# Designing a nanobody against high mobility group protein dsp1

The target is high mobility group protein dsp1 from Anaeramoeba ignava, possibly a single domain of it.

Target sequence: MSSSSNQKNLQKPKRPLSAFLIFCRENRETIKQQNPNMKMSELTKQLAEIWKSLTDEEKQIYQDQAQQLKNEYEIALRDYENQNN

Starting nanobody, numbered sequentially along the chain: QVQLQESGGGLVQAGGSLRLSCAASGSILSINSVGWYRQAPGKEREFVAGILESGYTLYADSVKGRFTISRDNAKNTVYLQMNSLKPEDTAVYYCAVVLPGRRLLKRIYNGDADYWGQGTQVTVSS

A model of the two together, with the target as the first chain:
Amino acid sequence: MSSSSNQKNLQKPKRPLSAFLIFCRENRETIKQQNPNMKMSELTKQLAEIWKSLTDEEKQIYQDQAQQLKNEYEIALRDYENQNN
Amino acid sequence: QVQLQESGGGLVQAGGSLRLSCAASGSILSINSVGWYRQAPGKEREFVAGILESGYTLYADSVKGRFTISRDNAKNTVYLQMNSLKPEDTAVYYCAVVLPGRRLLKRIYNGDADYWGQGTQVTVSS
């Protein structure tokens, strides 16, 4: 007879954002506010161009955040995969 | 200990040109983002132009095509070339340094800078 107590119902965690996507999330509204008539395709192109221009030091902040999200994702994924084992 | 000094301001007729300079000791202008900002009487300080450490440039819509920001790393100096000046460009102009970190572009556009110069007056007569 199985025990019904303590059964977990964890949801599968969402894939973590990349460093570039974190950069876009943090900067999209700012660039749009400075360029209110810019089309979405042009906004995306400008974000990508700026990202490619950043130095390693400037990128490091976003890379550290992406690594933290990846670490959290890996823990959550392990817990999800183990919940009924 | 960081000292930024703007120069090159003055009185100019509409349609004229000026070049502003921002100088500092050491390498602070060559290894960081730098912005130019302006404040007209009775108005809030606003972003004019910025240059990232990489050399990528940013401009306010009101100055695109007329102003050019540039940097000479050997001289630790940032310039703002201002062409086709209009009376609306009259303001005190400031240079400022924005250190690396989160929300770099937002901090540049909003003028959340770490070091500021004293400012130089630009007056454009009609």

All structures and binding effects here are computed predictions that only experiments could confirm.

## CDR3 and the target's helices

Good or bad for binding: alanine in place of the nanobody's Leu104, with serine in place of Tyr109? Bad, by prediction, so the starting design remains the running best. Both positions lie in the CDR3 loop, where Leu104 rests against the target's Glu58 and Tyr109 against its Thr30 and Gln34. The variant has no reliable placement on the target. Shortening both side chains may remove useful surface, but this trial cannot separate the swaps.

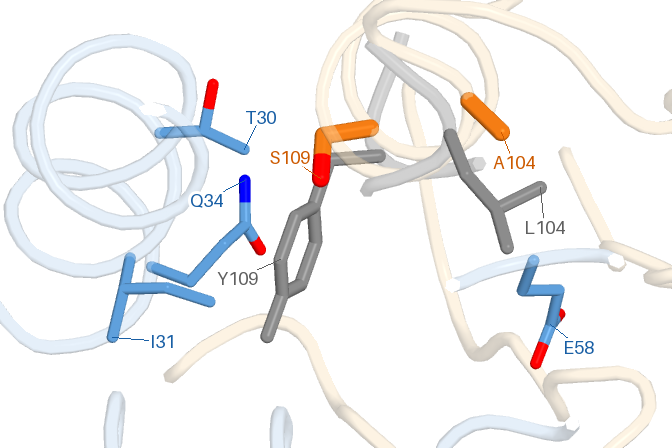
Serine in place of Tyr109 and alanine in place of Leu104 near target Thr30, Gln34 and Glu58, with old side chains gray, new ones orange and target residues blue. Here and below, any dashes link polar atoms that lie close in one sampled model; the description keeps to bonds found in a majority of the models.

How does lysine in place of Arg102, with tyrosine in place of Leu105, alter the way the binder recognises the target? Predicted recognition worsens sharply, and both swaps are dropped. Arg102 forms a salt bridge with the target's Glu26 and lies against Ile61 and Gln65, while Leu105 nestles among target Phe23, Asn27, Ile31 and Ile50. No dependable complex emerges. Lysine keeps the charge but offers fewer hydrogen bonds, and tyrosine may crowd that largely hydrophobic patch.

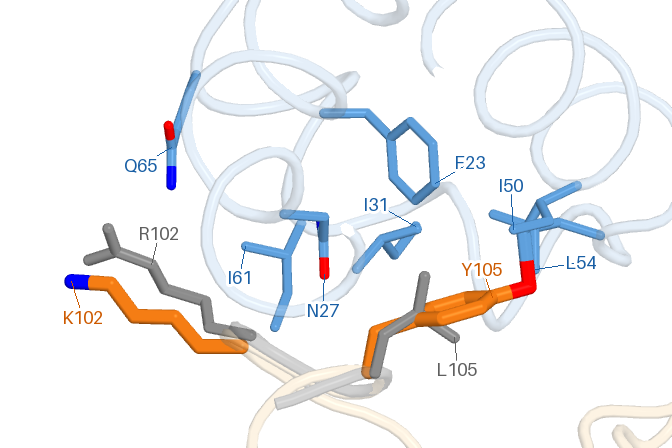
Tyrosine in place of Leu105 and lysine in place of Arg102, with target Phe23, Ile31, Ile50 and Ile61.

If a variant were made with arginine in place of Lys106 and glutamate in place of Tyr109, would it lose grip on the target? Yes, its predicted grip would loosen, so the running best stands. Both original CDR3 residues touch the target's Thr30, and Tyr109 also covers Gln34. The variant's position is uncertain. Arginine preserves the charge, whereas glutamate trades a broad ring for an acid on an already acidic target, making it the likelier culprit.

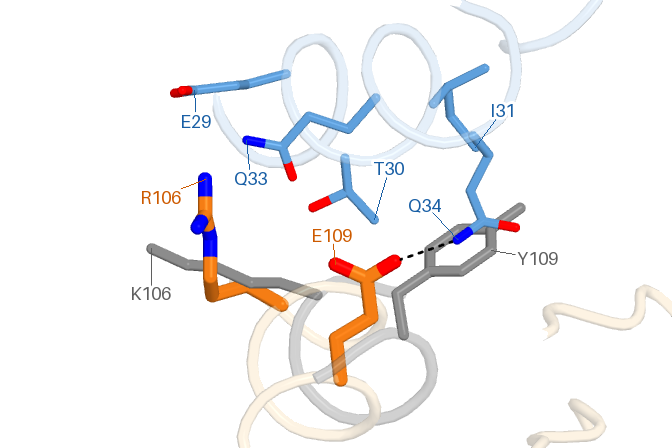
Glutamate in place of Tyr109 and arginine in place of Lys106, with target Glu29, Thr30 and Gln34.

## Around the target's Thr55 and Thr30

Good or bad for binding: arginine in place of Glu53, with isoleucine in place of Pro100? Good, by prediction, and this variant becomes the running best. Glu53, in CDR2, hydrogen-bonds to the target's loop residue Thr55 but sits near the like charges of target Glu57 and Glu58. Arginine gives up the bond and still touches Thr55, plausibly helping by ending that repulsion. In CDR3, Ile100 meets target Glu58 where proline met Glu57, and Arg102 gains a hydrogen bond to target Gln65. Either swap could contribute.

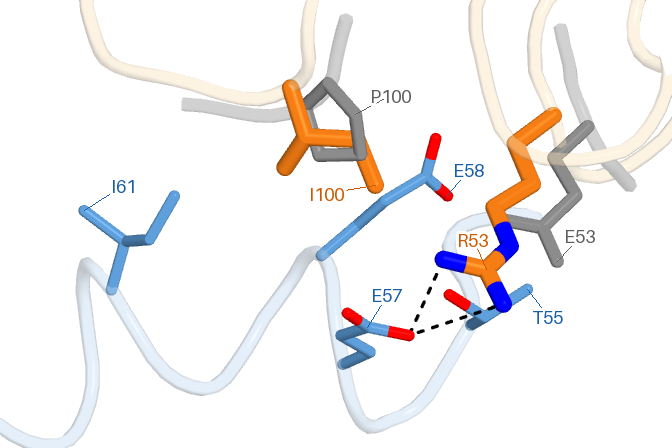
Arginine in place of Glu53 and isoleucine in place of Pro100, with target Thr55, Glu57 and Glu58.

How does phenylalanine in place of Gly101, with histidine in place of Tyr109, alter recognition of the target? It worsens in the prediction, and neither swap is kept. Gly101, in CDR3, only grazes the target's Ile61 and Tyr62, and the variant cannot be positioned with confidence. A bulky ring may not fit where glycine sits, or histidine may cover target Thr30 and Gln34 less well than tyrosine.

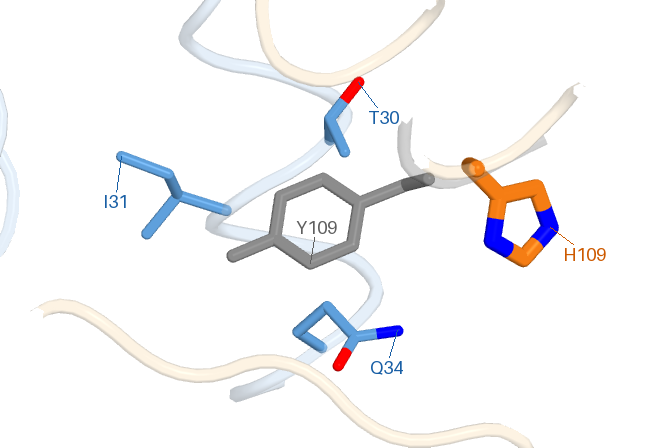
Histidine in place of Tyr109, with target Thr30, Ile31 and Gln34.

Would a variant with glutamine in place of Arg53 and leucine in place of Ile108 lose grip on the target? No, its predicted grip would tighten, making it the new running best. Where arginine merely leans on the target's Thr55, glutamine hydrogen-bonds to Thr55 and Glu57, and its backbone bonds to target Glu58. Leu105 gains a backbone hydrogen bond to target Asn27, though the nanobody's Ser54 loses contacts with target Ser53. Neither residue at CDR3 position 108 steadily touches the target, so the neutral, hydrogen-bonding amide is the likelier explanation, although it is not tested alone.

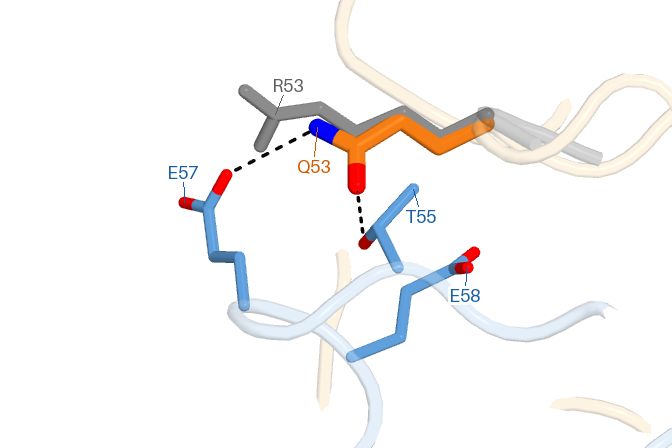
Glutamine in place of Arg53, with target Thr55, Glu57 and Glu58.

Good or bad for binding: tyrosine in place of Ser54, with phenylalanine in place of Tyr109? Bad, as modelled, and both are set aside. In CDR2, Ser54 touches the target's Leu54, whereas tyrosine lies against Thr55, and the neighbouring Gln53 loses its hydrogen bonds to target Thr55, Glu57 and Glu58. Phe109 keeps tyrosine's contacts and adds target Ile31. This suggests that bulk at position 54 disturbs the polar network, though the missing hydroxyl at 109 may also matter.

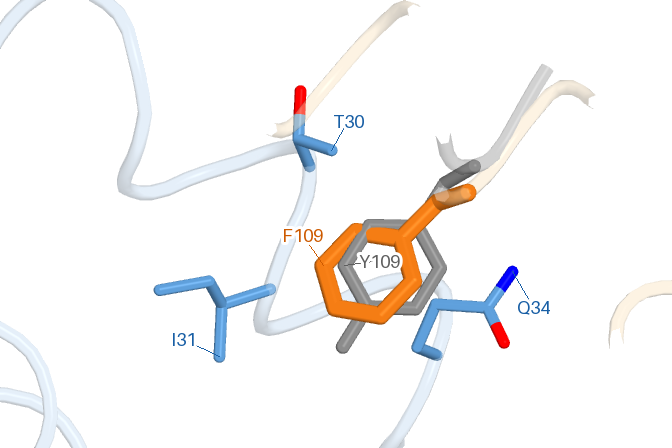
Phenylalanine in place of Tyr109, with target Thr30, Ile31 and Gln34.

## CDR2 and CDR3 around the target's Ile50

How does phenylalanine in place of Tyr56, with methionine in place of Tyr109, alter recognition? Predicted recognition falls steeply, leaving the running best unchanged. Like Tyr56, the new CDR2 ring lies on the target's Glu49, Ile50 and Ser53. Met109 keeps target Thr30 and Gln34 and adds Ile31, while the nanobody's Arg103 loses its hold on target Glu26. Such modest contact changes do not explain so large a drop.

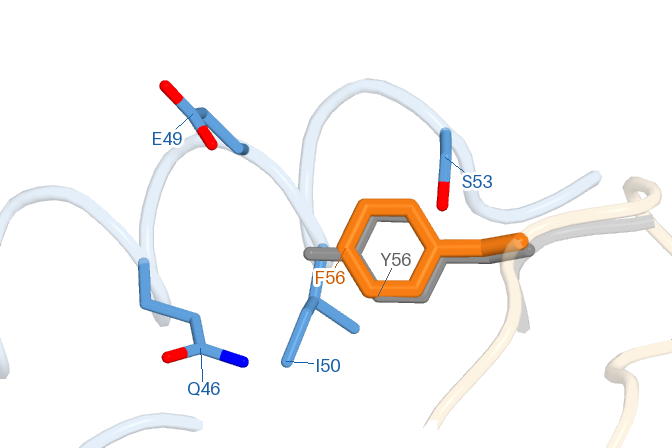
Phenylalanine in place of Tyr56, with target Glu49, Ile50 and Ser53.

If proline in place of Ser54 were combined with phenylalanine in place of Tyr56, would the binder lose grip? Yes, its predicted grip would loosen greatly, and the pair is discarded. The originals touch the target's Leu54 and the helix just before it, but the variant finds no convincing fit. Proline may distort CDR2. Still, both trials with Phe56 fare very poorly, hinting that tyrosine's hydroxyl matters.

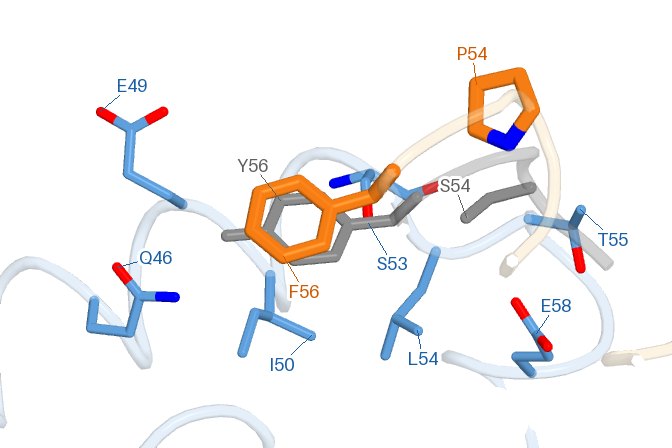
Phenylalanine in place of Tyr56 and proline in place of Ser54, with target Glu49, Ile50, Ser53 and Leu54.

Good or bad for binding: glycine in place of Leu104, with isoleucine in place of Leu105? Neither, by prediction, so the running best stays. Leu104 now only brushes the target, and glycine makes no lasting contact. Ile105 keeps target Phe23 but loses Asn27, Ile31 and Ile50, while the nanobody's Ser54 regains target Ser53. The even outcome is hard to explain from these contacts, but it suggests that position 104 needs no side chain and that 105 can accept a similar hydrophobic one.

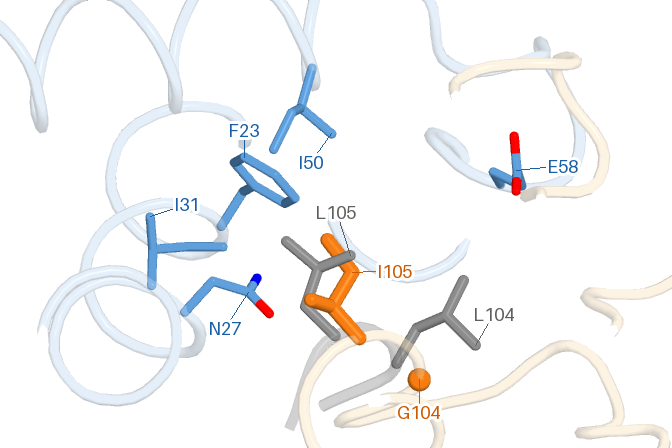
Isoleucine in place of Leu105 and glycine in place of Leu104, with target Phe23, Asn27, Ile31 and Ile50.

How does histidine in place of Tyr56, with serine in place of Leu105, alter recognition? It worsens greatly in the prediction, and neither swap carries forward. Tyr56 and Leu105 both touch the target's Ile50, and the variant has no trustworthy binding position. Making both smaller and more polar probably strips hydrophobic cover from this patch.

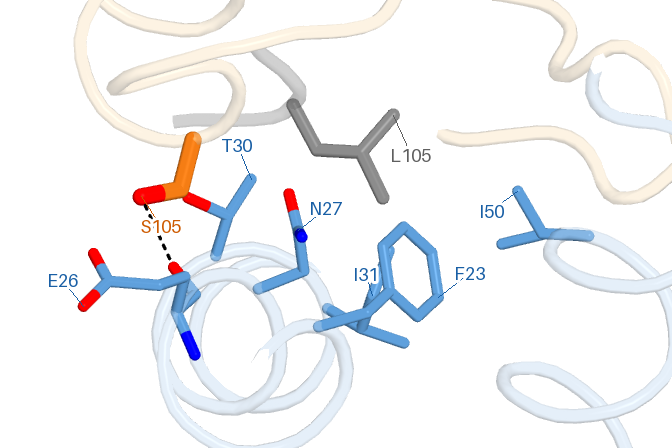
Serine in place of Leu105, with target Phe23, Asn27, Ile31 and Ile50.

Would a variant with serine in place of Gln53 and histidine in place of Ser54 lose grip? Yes, its modelled grip would loosen, so the running best holds. The new serine hydrogen-bonds to the target's Glu58 but appears too short to keep glutamine's bonds to Thr55 and Glu57. Histidine touches target Ser53 and Thr55 instead of Leu54, and Leu105 slips off target Phe23. Once again, a ring at position 54 accompanies a thinner polar network.

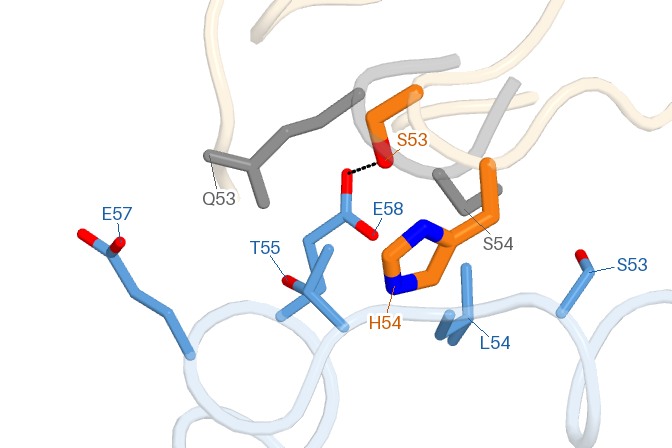
Histidine in place of Ser54 and serine in place of Gln53, with target Ser53, Thr55, Glu57 and Glu58.

Good or bad for binding: lysine in place of Tyr56, with methionine in place of Ile100? Very bad, by prediction, and both are dropped. Ile100 rests on the target's Glu57 and Glu58, and Tyr56 spans its Glu49, Ile50 and Ser53. No credible complex forms in the model. Lysine could in principle pair with Glu49, but a flexible charged chain is probably a poor substitute for a flat ring. Methionine's share is unknown.

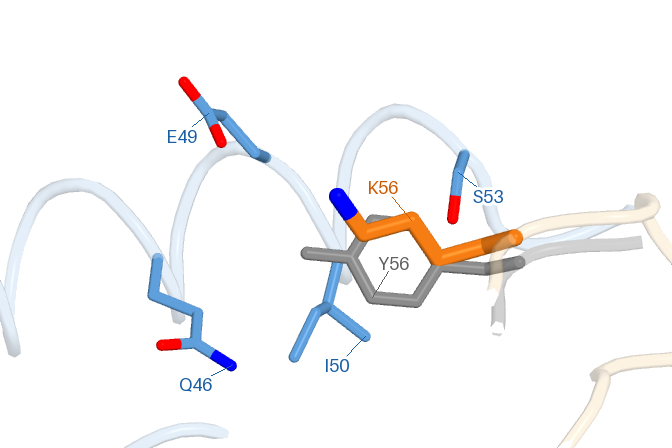
Lysine in place of Tyr56, with target Glu49, Ile50 and Ser53.

How does isoleucine in place of both Tyr56 and Leu104 alter recognition? Predicted recognition is far worse, and the running best is retained. The variant's placement is unreliable. Since Leu104 hardly meets the target and can give way to glycine, suspicion falls on position 56, where hydrophobicity alone seems insufficient to sit well on target Glu49, Ile50 and Ser53.

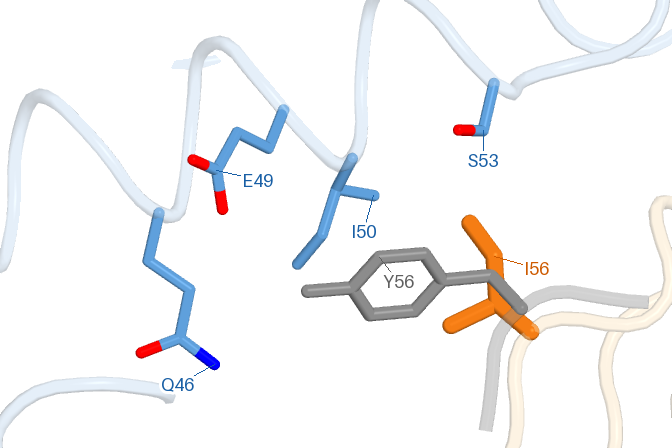
Isoleucine in place of Tyr56, with target Glu49, Ile50 and Ser53.

## CDR3 near the target's Glu26

If a variant were made with tryptophan in place of Arg102 and methionine in place of Leu105, would it lose grip? Yes, its predicted grip would loosen, so it is not kept. Tryptophan spreads over the target's Ile22, Glu26, Ile61, Tyr62 and Gln65, but forfeits arginine's salt bridge to Glu26 and hydrogen bond to Gln65. The nanobody's Arg103 takes over the bridge. Met105 touches only target Asn27, leaving leucine's hydrophobic partners behind. The broader ring apparently does not offset these combined losses.

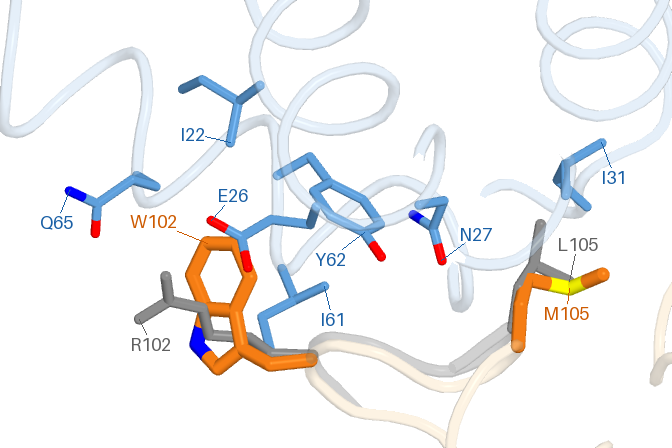
Tryptophan in place of Arg102 and methionine in place of Leu105, with target Glu26, Asn27, Ile61 and Tyr62.

Good or bad for binding: lysine in place of Leu99, with glycine in place of Arg103? Good, by prediction, and the pair joins the running best. CDR3 position 99 has no persistent target contact before or after, and glycine gives up Arg103's packing and backbone hydrogen bond with target Glu26. Arg102 moves away from the like charge of target Arg25 but also from Gln65. Ser54 regains target Ser53, while Leu105 loses its bond to target Asn27. Reduced repulsion or a more flexible loop may help, but the contacts do not clearly explain the gain.

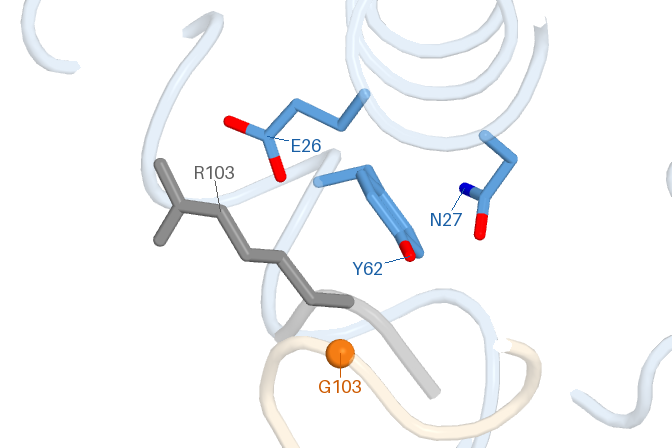
Glycine in place of Arg103, with target Glu26, Asn27 and Tyr62.

How does isoleucine in place of Arg102, with tyrosine in place of Lys106, alter recognition? It worsens in the prediction, and neither swap is adopted. Isoleucine exchanges the salt bridge with the target's Glu26 for contact with Ile61 and Tyr62. Tyr106, like lysine, only skims target Thr30. Leu105 picks up target Ile31, but Ser54 loses a backbone hydrogen bond to target Glu58. The missing charge pair is a plausible cause.

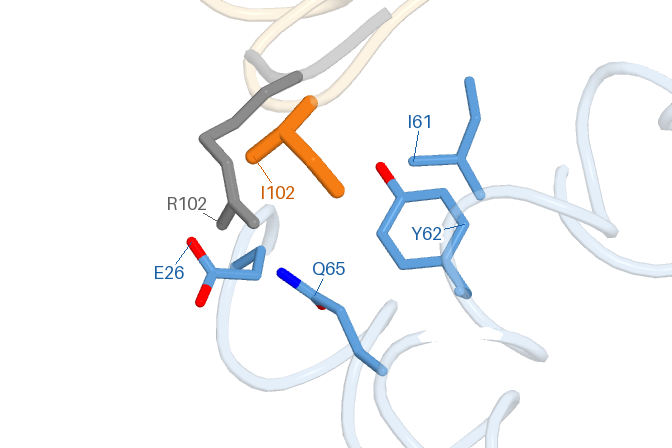
Isoleucine in place of Arg102, with target Glu26, Ile61 and Tyr62.

## What this target wants from a binder

The best design overall carries Gln53, Lys99, Ile100, Gly103 and Leu108. It is predicted to bind far better than the start, with moderate confidence in its modelled interface.

Final sequence: QVQLQESGGGLVQAGGSLRLSCAASGSILSINSVGWYRQAPGKEREFVAGILQSGYTLYADSVKGRFTISRDNAKNTVYLQMNSLKPEDTAVYYCAVVKIGRGLLKRLYNGDADYWGQGTQVTVSS

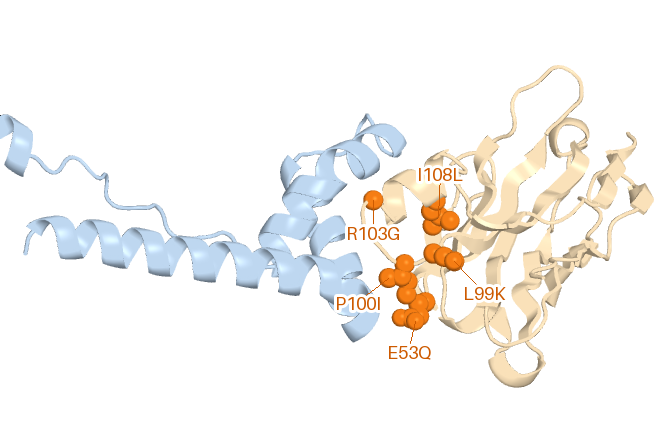
The final complex, with the target pale blue, the binder pale orange and side chains that differ from the start as orange spheres.

Every trial pairs two swaps, so preferences at single positions are inferences. In CDR2, the predictions favor glutamine at 53, hydrogen-bonding around the target's Thr55, Glu57 and Glu58, with a small serine beside it at 54. They most consistently favor tyrosine at 56, on target Glu49, Ile50 and Ser53, since every variant replacing it fares far worse.

In CDR3, they favor isoleucine at 100 against target Glu57 and Glu58, and arginine at 102 paired with target Glu26. Position 105 suits leucine, or perhaps isoleucine, against target Phe23, and 109 suits tyrosine over target Thr30 and Gln34. Positions 103 and 104 each appear to tolerate glycine.

The predictions discourage an acid at 53, rings or proline at 54, polar side chains at 105, and trading Arg102's salt bridge for extra hydrophobic contact.